Designing a helical minibinder against a nuclear transport factor 2 family protein

How does a small helical protein hold a surface that is greasy in some places and charged in others? Our target, a nuclear transport factor 2 family protein from Bacteroidota, or possibly one domain of it, poses that problem. Its site mixes aromatic and aliphatic side chains, which favor burial, with polar groups that need partners if they give up water.

The target sequence is: MARSRKWVLALALLPFLWVSCTSSMNKNKIKNNQIMEVSQQEKQGILHAIDLYVEGGRKASGRIAAEAFSPTATMSWTEDGKLKSVPIQALFDGFDTWQPMEASYELTTLDVAEDVAIVRIESQFGPSKFADMFTLVKDGDLWKIVSKVYHVKK

The starting binder, 82 residues long, is: SEEALDDLEDFYLSQIRKLKDNLKQAGAALKAASALLSKADEEGKEEIRAYMEYVEDWAKNLKIMLKNTKEKYEKFLRRRAQ

Backbone model:
């Protein structure tokens, strides 16, 4: 009836077990803060952009991810204590080198001020985990990401 | 600019490094799982074998991604040299 907890716990210490279990058990969580009291449509539009970014990685498609970003957006990180920044096209080109994979995220922060917003997520693409922060601007009826900053987790 | 190209080169190198690290972790996970397999009861063996197959599939995908990323990087270097 029940699986042995001994072997489940032992496997959980291995670097790839959580990828499988997390993907099958993870749901895109929205923190229970004031999302429902701010325009539901605006928050859904913001999260749609995030969903497109994650779907781009899941399907190994820069074209899908590109729908979420301003063409002039940037991606930045730190490398050995130094700021690095590239045009967002590098992300799309990178996704085009991938293979389809399980991908998920957990929303930690969403804050909107009229037609600008910030989003923070914890994301996972296959075995790789990231801390991501996004800034967004509403462009007509669509929210677009204008900046992505990230940290590659161990 | 040279700074922008340096950053783009570093982006390719960081992707390659992460893929290599993931492959190293996959190898370590398979070795550790194999050691657990020898100690497991039959139910545990079934779970451990399923995990190892999953990790082996990931290692295959990581090798493909690494090959593709290295090819993009070499193409970038040739264009930069022109």
């Amino acid at each position: 009836m029940a699986r042995s907890r001994k072997w489940v716990l032992a496997l959980a210490l291995l670097p790839f077990l959580w990828v499988s279990c997390t993907s099958s058990m993870n749901k895109n969580k929205i923190k229970n803060n004031q999302i429902m009291e701010v325009s539901q449509q605006e928050k859904q539009g913001i999260l749609h952009a995030i969903d497109l970014y994650v779907e781009g990685g899941r399907k190994a498609s820069g074209r899908i991810a590109a729908e979420a970003f301003s063409p002039t957006a940037t991606m930045s990180w730190t490398e050995d204590g130094k700021l690095k920044s590239v045009p967002i096209q590098a992300l799309f080109d990178g996704f085009d080198t991938w293979q389809p994979m399980e991908a998920s995220y957990e929303l930690t922060t969403l804050d909107v001020a009229e037609d600008v917003a910030i989003v923070r997520i914890e994301s996972q693409f296959g075995p790789s985990k990231f801390a991501d922060m996004f800034t967004l601007v509403k462009d007509g009826d669509l929210w677009k990401i204008v900046s992505k900053v990230y940290h590659v987790k161990k | 600019s040279e700074e922008a190209l340096d950053d783009l080169e570093d982006f390719y190198l960081s992707q390659i490094r992460k893929l290599k690290d993931n492959l190293k972790q996959a190898g370590a996970a398979l070795k550790a799982a194999s050691a657990l397999l020898s100690k497991a009861d039959e139910e545990g063996k079934e779970e451990i074998r399923a995990y190892m197959e999953y990790v082996e599939d990931w290692a295959k995908n990581l090798k493909i991604m690494l090959k593709n990323t290295k090819e993009k990087y070499e193409k970038f270097l040739r264009r930069r040299a022109q």

All structures and outcomes here are a model's predictions, plausible but untested by experiment. Each variant carries one or more swaps in the binder and is compared with the parent, the best design so far.

What happens if we change asparagine 61 to aspartate, in the binder's second helix?

Result: The variant is predicted to bind much worse. Either side chain rests against the target's Gln99, while elsewhere the binder's Lys18 loses its contact with target Val152 and its hydrogen bond to the backbone of target Lys153. A negative charge may be unwelcome here, but the local contacts do not explain so large a drop.

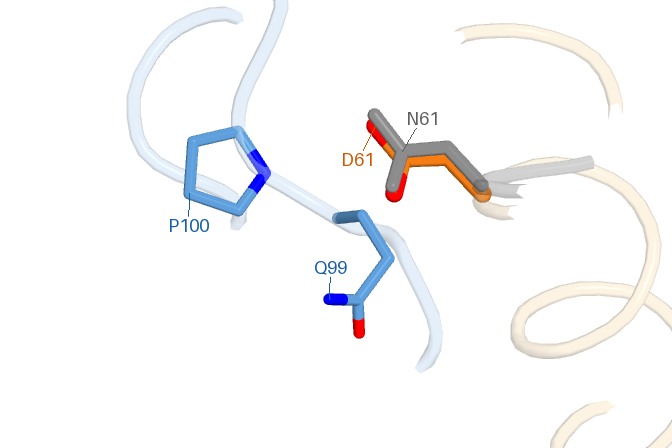
Asparagine 61 to aspartate beside target Gln99 and Pro100, with the old side chain gray, the new one orange and target residues blue. Dashes in these pictures mark polar contacts in a single prediction; the text counts only contacts that most of the models share.

What about aspartate 7 to asparagine, in the first helix?

Result: The modelled interface deteriorates sharply. The parent's Asp7 lies against the target's Lys84, forms a salt bridge with it and hydrogen bonds to the backbone of target Ser85. The variant cannot be placed reliably on the target. Asparagine is similar in size but neutral, which suggests that the charge matters.

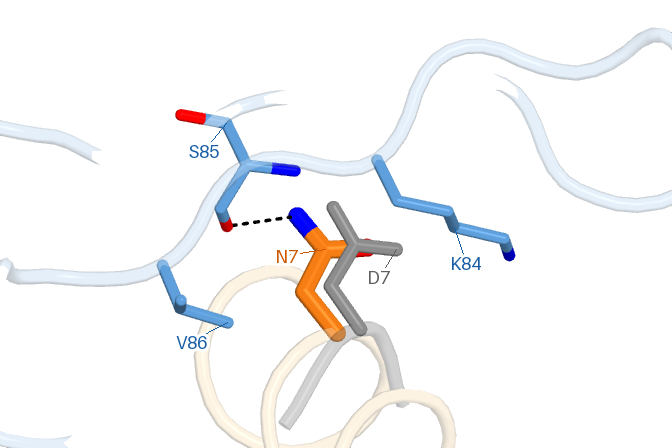
Aspartate 7 to asparagine, with target Lys84, Ser85 and Val86.

Suppose we combine leucine 36 to valine, in the first helix, with threonine 69 to asparagine, in the second?

Result: By the model, this variant is far less likely to bind. In the parent, Leu36 touches the target's Trp7 and Thr69 hydrogen bonds to the target's Thr97. With no dependable arrangement for the new complex, we cannot see what replaces those contacts or tell which swap is responsible.

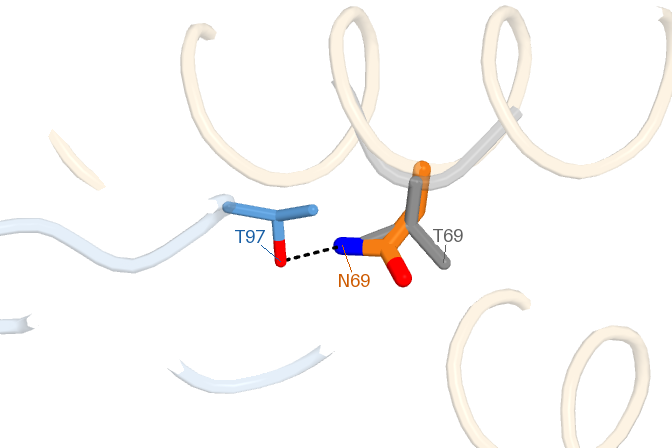
Threonine 69 to asparagine, with target Thr97.

How does glutamate 47 to isoleucine fare, in the second helix?

Result: Predicted binding is essentially unchanged. Glu47 only grazes the target's Trp7, Val8 and Leu11, whereas isoleucine settles against target Ser4 and Val8, and the binder's Ala32 picks up target Leu14. A nonpolar side chain suits these neighbors, yet the added contact brings no clear gain, so the parent stays.

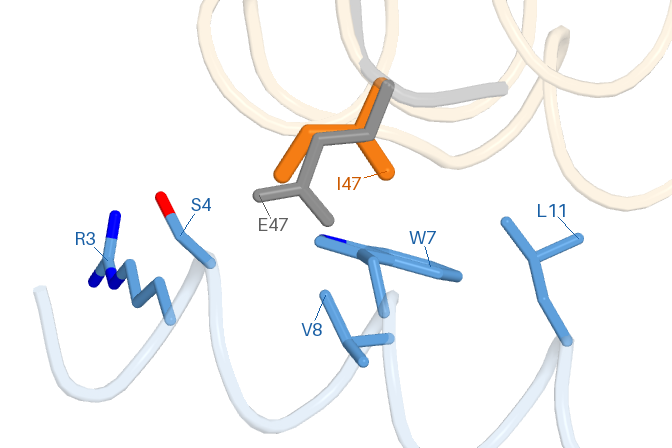
Glutamate 47 to isoleucine among target Arg3, Ser4, Trp7, Val8 and Leu11.

What if the first helix takes both aspartate 10 to alanine and glutamine 25 to glutamate?

Result: The pair is predicted to bind better and becomes the parent. Ala10 still touches the target's Lys84 but gives up the salt bridge that Asp10 makes with it. Position 25 brushes target Pro15 and Phe16 before and after. The contacts do not explain the gain, and neither swap can take the credit alone, but this salt bridge appears dispensable.

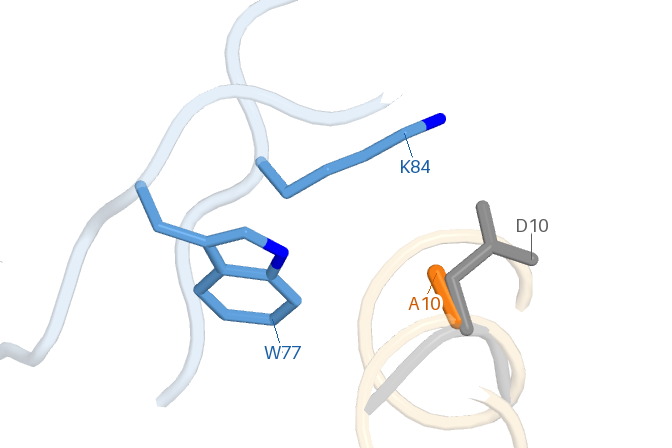
Aspartate 10 to alanine, with target Trp77 and Lys84.

What does glutamine 15 to asparagine do in the first helix?

Result: The modelled interface is about as good as before. Gln15 only skims the target's Gly94 and Trp98, and the shorter asparagine has no lasting contact. Elsewhere, gains such as a hydrogen bond from binder Ser14 to target Glu79 may offset losses, including the hold of binder Lys18 on target Ser128 and Lys153. We keep the parent.

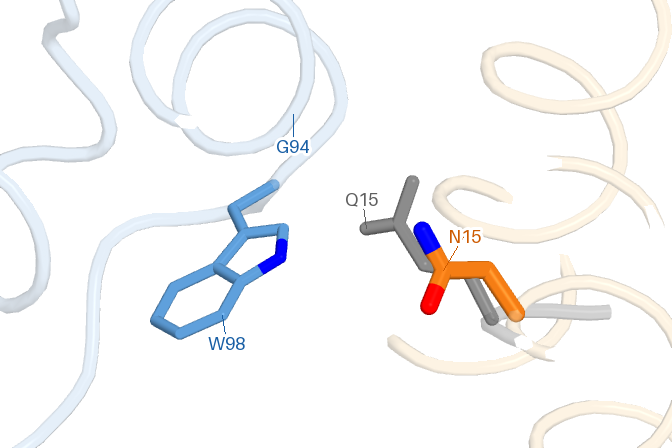
Glutamine 15 to asparagine, with target Gly94 and Trp98.

Returning to position 10, what about alanine 10 to glutamate?

Result: This swap is expected to hurt badly. Ala10 sits against the target's Lys84, and glutamate might seem a natural partner for lysine, but the model finds no convincing placement for the variant. Since the starting design accommodates aspartate here, the trouble may be glutamate's greater length rather than charge alone.

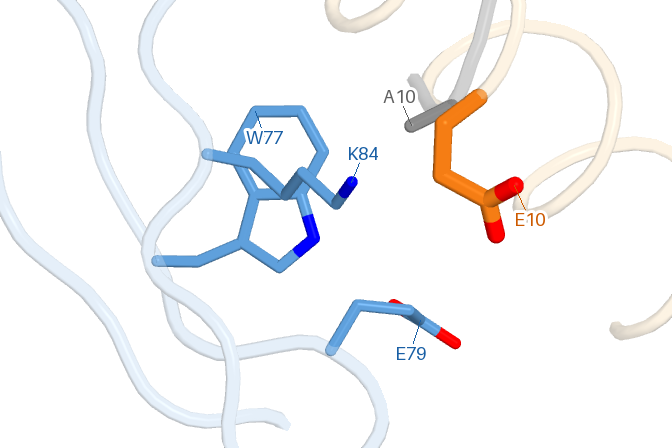
Alanine 10 to glutamate, with target Trp77, Glu79 and Lys84.

What follows from leucine 36 to proline, late in the first helix?

Result: The variant is about as likely to bind as the parent, by the model, and is not kept. Proline drops leucine's contact with the target's Trp7. Binder Ala29 also leaves target Pro15, and binder Leu62 leaves target Phe16. Proline usually disturbs a helix, so this tolerance suggests that Leu36 contributes little.

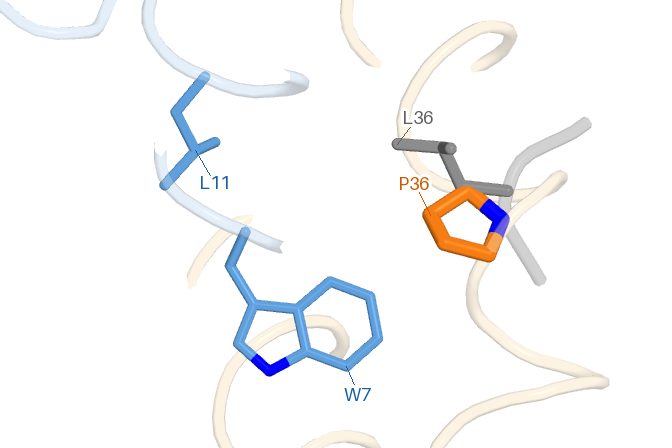
Leucine 36 to proline, with target Trp7 and Leu11.

Consider a swap in each helix: what do glutamine 15 to lysine and lysine 72 to glutamate do together?

Result: Predicted binding is much worse. In the parent, Gln15 lies at the fringe of the interface and Lys72 leans on the target's Thr97. The variant's position on the target is uncertain. Glutamate at 72 could be repelled by the target's nearby Asp93, although the new lysine at 15 could also be responsible.

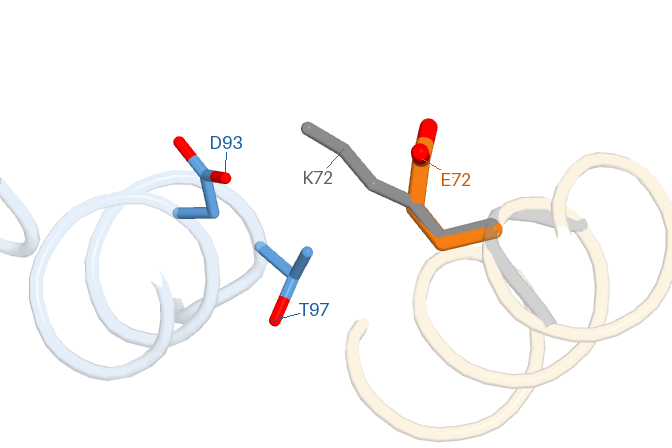
Lysine 72 to glutamate near target Asp93 and Thr97, with the variant overlaid on the parent's pose.

In the loop between the helices, what about alanine 40 to glutamine?

Result: The modelled interface neither improves nor deteriorates appreciably. Ala40 nestles against the target's Trp7. The longer, polar glutamine hardly reaches that ring, while binder Glu47 gains contact with it, perhaps in compensation. Alanine stays.

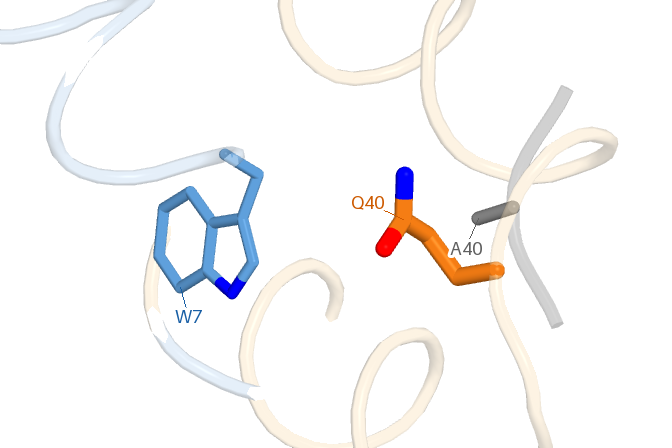
Alanine 40 to glutamine, with target Trp7.

What if we pair aspartate 7 to glutamine with asparagine 61 to glutamine?

Result: The combination is expected to hurt greatly. No trustworthy complex emerges to compare with the parent, where Asp7 holds target Lys84 and Ser85 and Asn61 meets target Gln99. Losing the charge at position 7 could suffice, as the asparagine variant suggests, so we learn little about glutamine at 61.

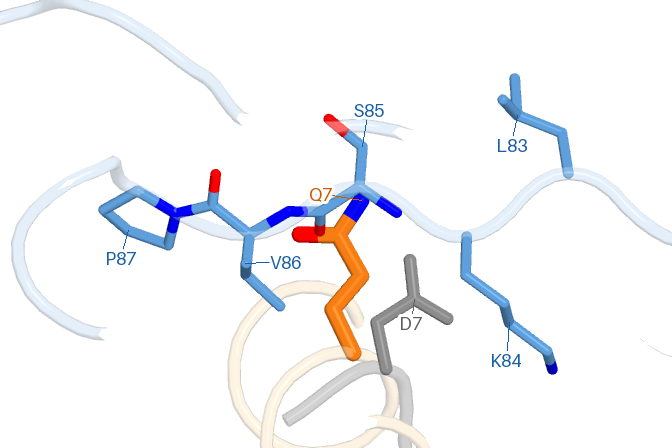
Aspartate 7 to glutamine beside target residues Leu83 through Pro87, with the variant overlaid on the parent's pose.

How does the first helix respond to lysine 18 to tryptophan?

Result: The modelled interface improves, and this variant becomes the parent. Lys18 touches the target's Ser128 and Val152 and hydrogen bonds to the backbone of target Lys153. Trp18 instead lies against target Trp98, Ser128 and Phe130, and hydrogen bonds to Ser128. Its broad ring probably suits the aromatic neighbors while still offering a hydrogen bond donor. Binder Tyr51 also gains target Phe16, although binder Asn22, Ile48 and Trp58 lose some contact.

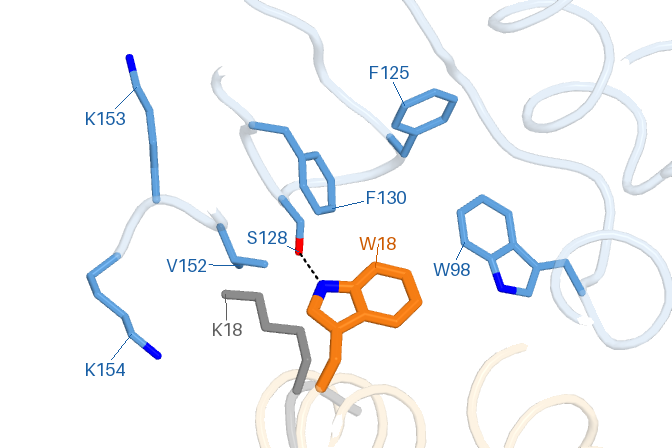
Lysine 18 to tryptophan, with target residues including Trp98, Ser128, Phe130, Val152 and Lys153.

Back in the loop, what comes of aspartate 41 to tyrosine?

Result: Predicted binding stays about level. Asp41 makes only glancing contact with the target's Trp7, tyrosine finds no stable partner, and binder Asn68 slips off target Thr97. An aromatic ring presumably offers little without a surface to cover. The swap is not carried forward.

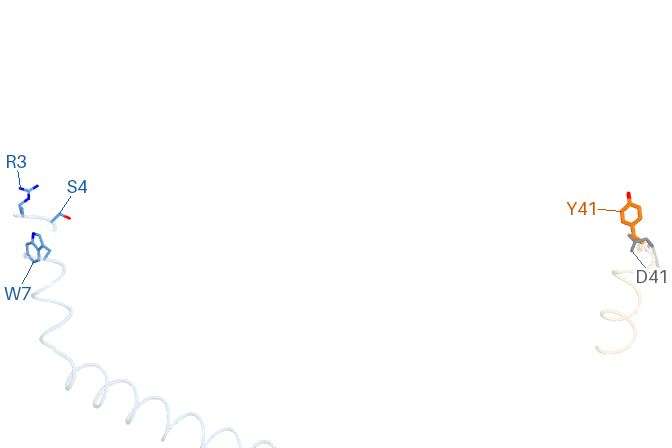
Aspartate 41 to tyrosine, with target Arg3, Ser4 and Trp7.

And next door, alanine 40 to tyrosine?

Result: This swap is expected to make little difference. Tyrosine contacts the target's Trp7, as alanine does, and binder Asn68 again loses target Thr97. With small, polar and aromatic residues performing alike, position 40 seems permissive. The parent stands.

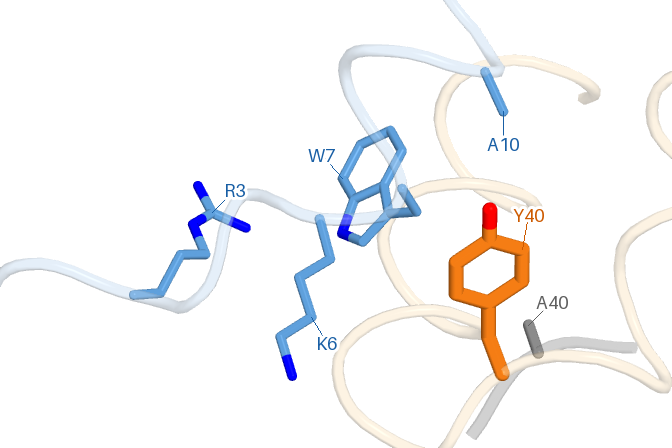
Alanine 40 to tyrosine, with target Arg3, Lys6, Trp7 and Ala10.

What happens with aspartate 7 to tryptophan?

Result: The model makes binding far less likely. Tryptophan cannot reproduce the salt bridge from Asp7 to the target's Lys84, and the variant has no reliable placement. Asparagine, glutamine and tryptophan differ in size but all lack the negative charge, which is the simplest shared explanation.

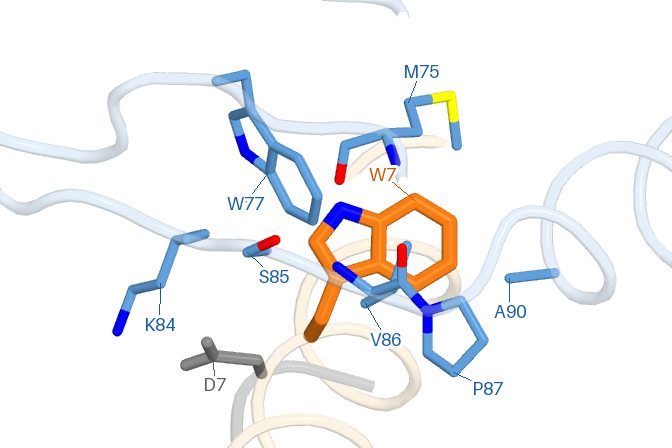
Aspartate 7 to tryptophan near target Trp77, Lys84, Ser85 and Val86, with the variant overlaid on the parent's pose.

What do phenylalanine 11 to leucine and arginine 17 to phenylalanine do together in the first helix?

Result: The modelled interface deteriorates markedly. Phe11 spans the target's Met75, Trp77 and Ala90, while the smaller leucine retains only Trp77. Arg17 forms a salt bridge with target Glu79, while phenylalanine has no persistent contact. Binder Trp18 also loses target Trp98 and Phe130, and binder Asn22 loses its hydrogen bond to target Ser128. Binder Glu25 and Ile48 gain contacts, evidently too little to compensate. Either swap, or both, could cause the decline.

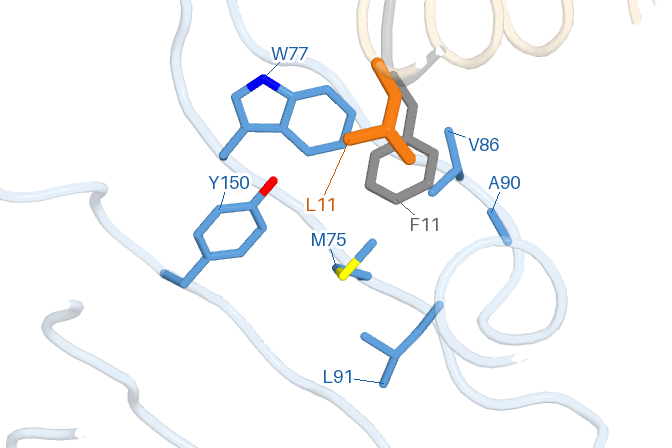
Phenylalanine 11 to leucine, with target residues including Met75, Trp77 and Ala90.

What about threonine 69 to alanine, in the second helix?

Result: The swap is expected to help, and it is kept. Thr69 hydrogen bonds to the target's Thr97, whereas alanine has no sustained target contact. Instead, binder Asn68 gains a hydrogen bond to the backbone of that threonine, and binder Lys72 meets target Asp93. A smaller residue that favors helices may let its neighbors settle more comfortably. Losing the Thr69 hydrogen bond is therefore unlikely, alone, to explain the earlier variant carrying Val36 and Asn69.

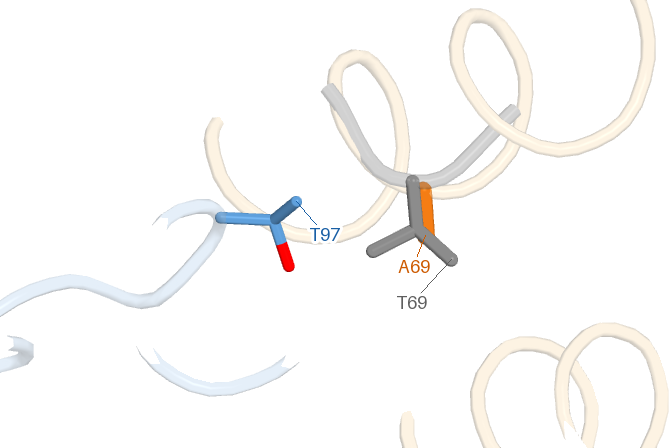
Threonine 69 to alanine, with target Thr97.

This variant is the best overall. It carries Ala10, Trp18, Glu25 and Ala69, has a confidently modelled interface and is predicted to bind far better than the starting design.

Its sequence is: SEEALDDLEAFYLSQIRWLKDNLKEAGAALKAASALLSKADEEGKEEIRAYMEYVEDWAKNLKIMLKNAKEKYEKFLRRRAQ

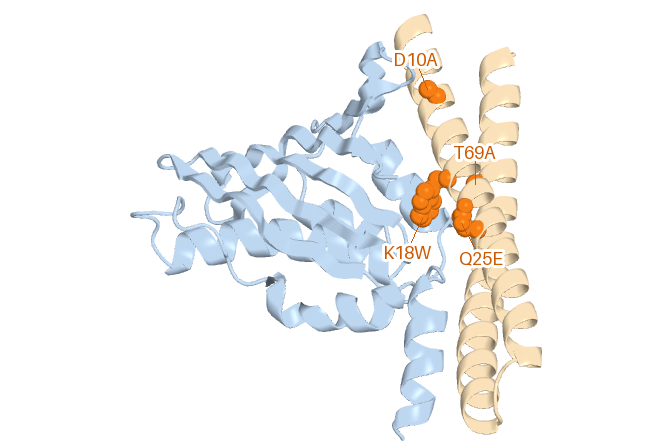
The final complex, with the target pale blue, the binder pale orange and side chains that differ from the start as orange spheres.

So what does this target want? On the binder's first helix, the predictions favor aspartate at 7, facing target Lys84 and Ser85, and tryptophan at 18, against target Trp98, Ser128 and Phe130. They also favor keeping the aromatic Phe11 over target Met75, Trp77 and Ala90 and the positive Arg17 beside target Glu79, though these were only changed together.

On the second helix, binder Tyr51, Val55, Trp58 and Met65 cover the largely nonpolar surface around target Phe16, Trp98 and Met101, but their roles are untested by swaps. The model prefers neutral asparagine to aspartate at binder position 61, and small alanine at 69, with Asn68 and Lys72 engaging target Thr97 and Asp93. Alanine also suits binder position 10, where its gain is seen only alongside Glu25.

The predictions argue against removing the charge at binder position 7, placing glutamate at 10 or aspartate at 61, and combining Lys15 with Glu72 or Val36 with Asn69. Larger or greasier residues at binder positions 40, 41 and 47, around target Trp7, bring no predicted benefit.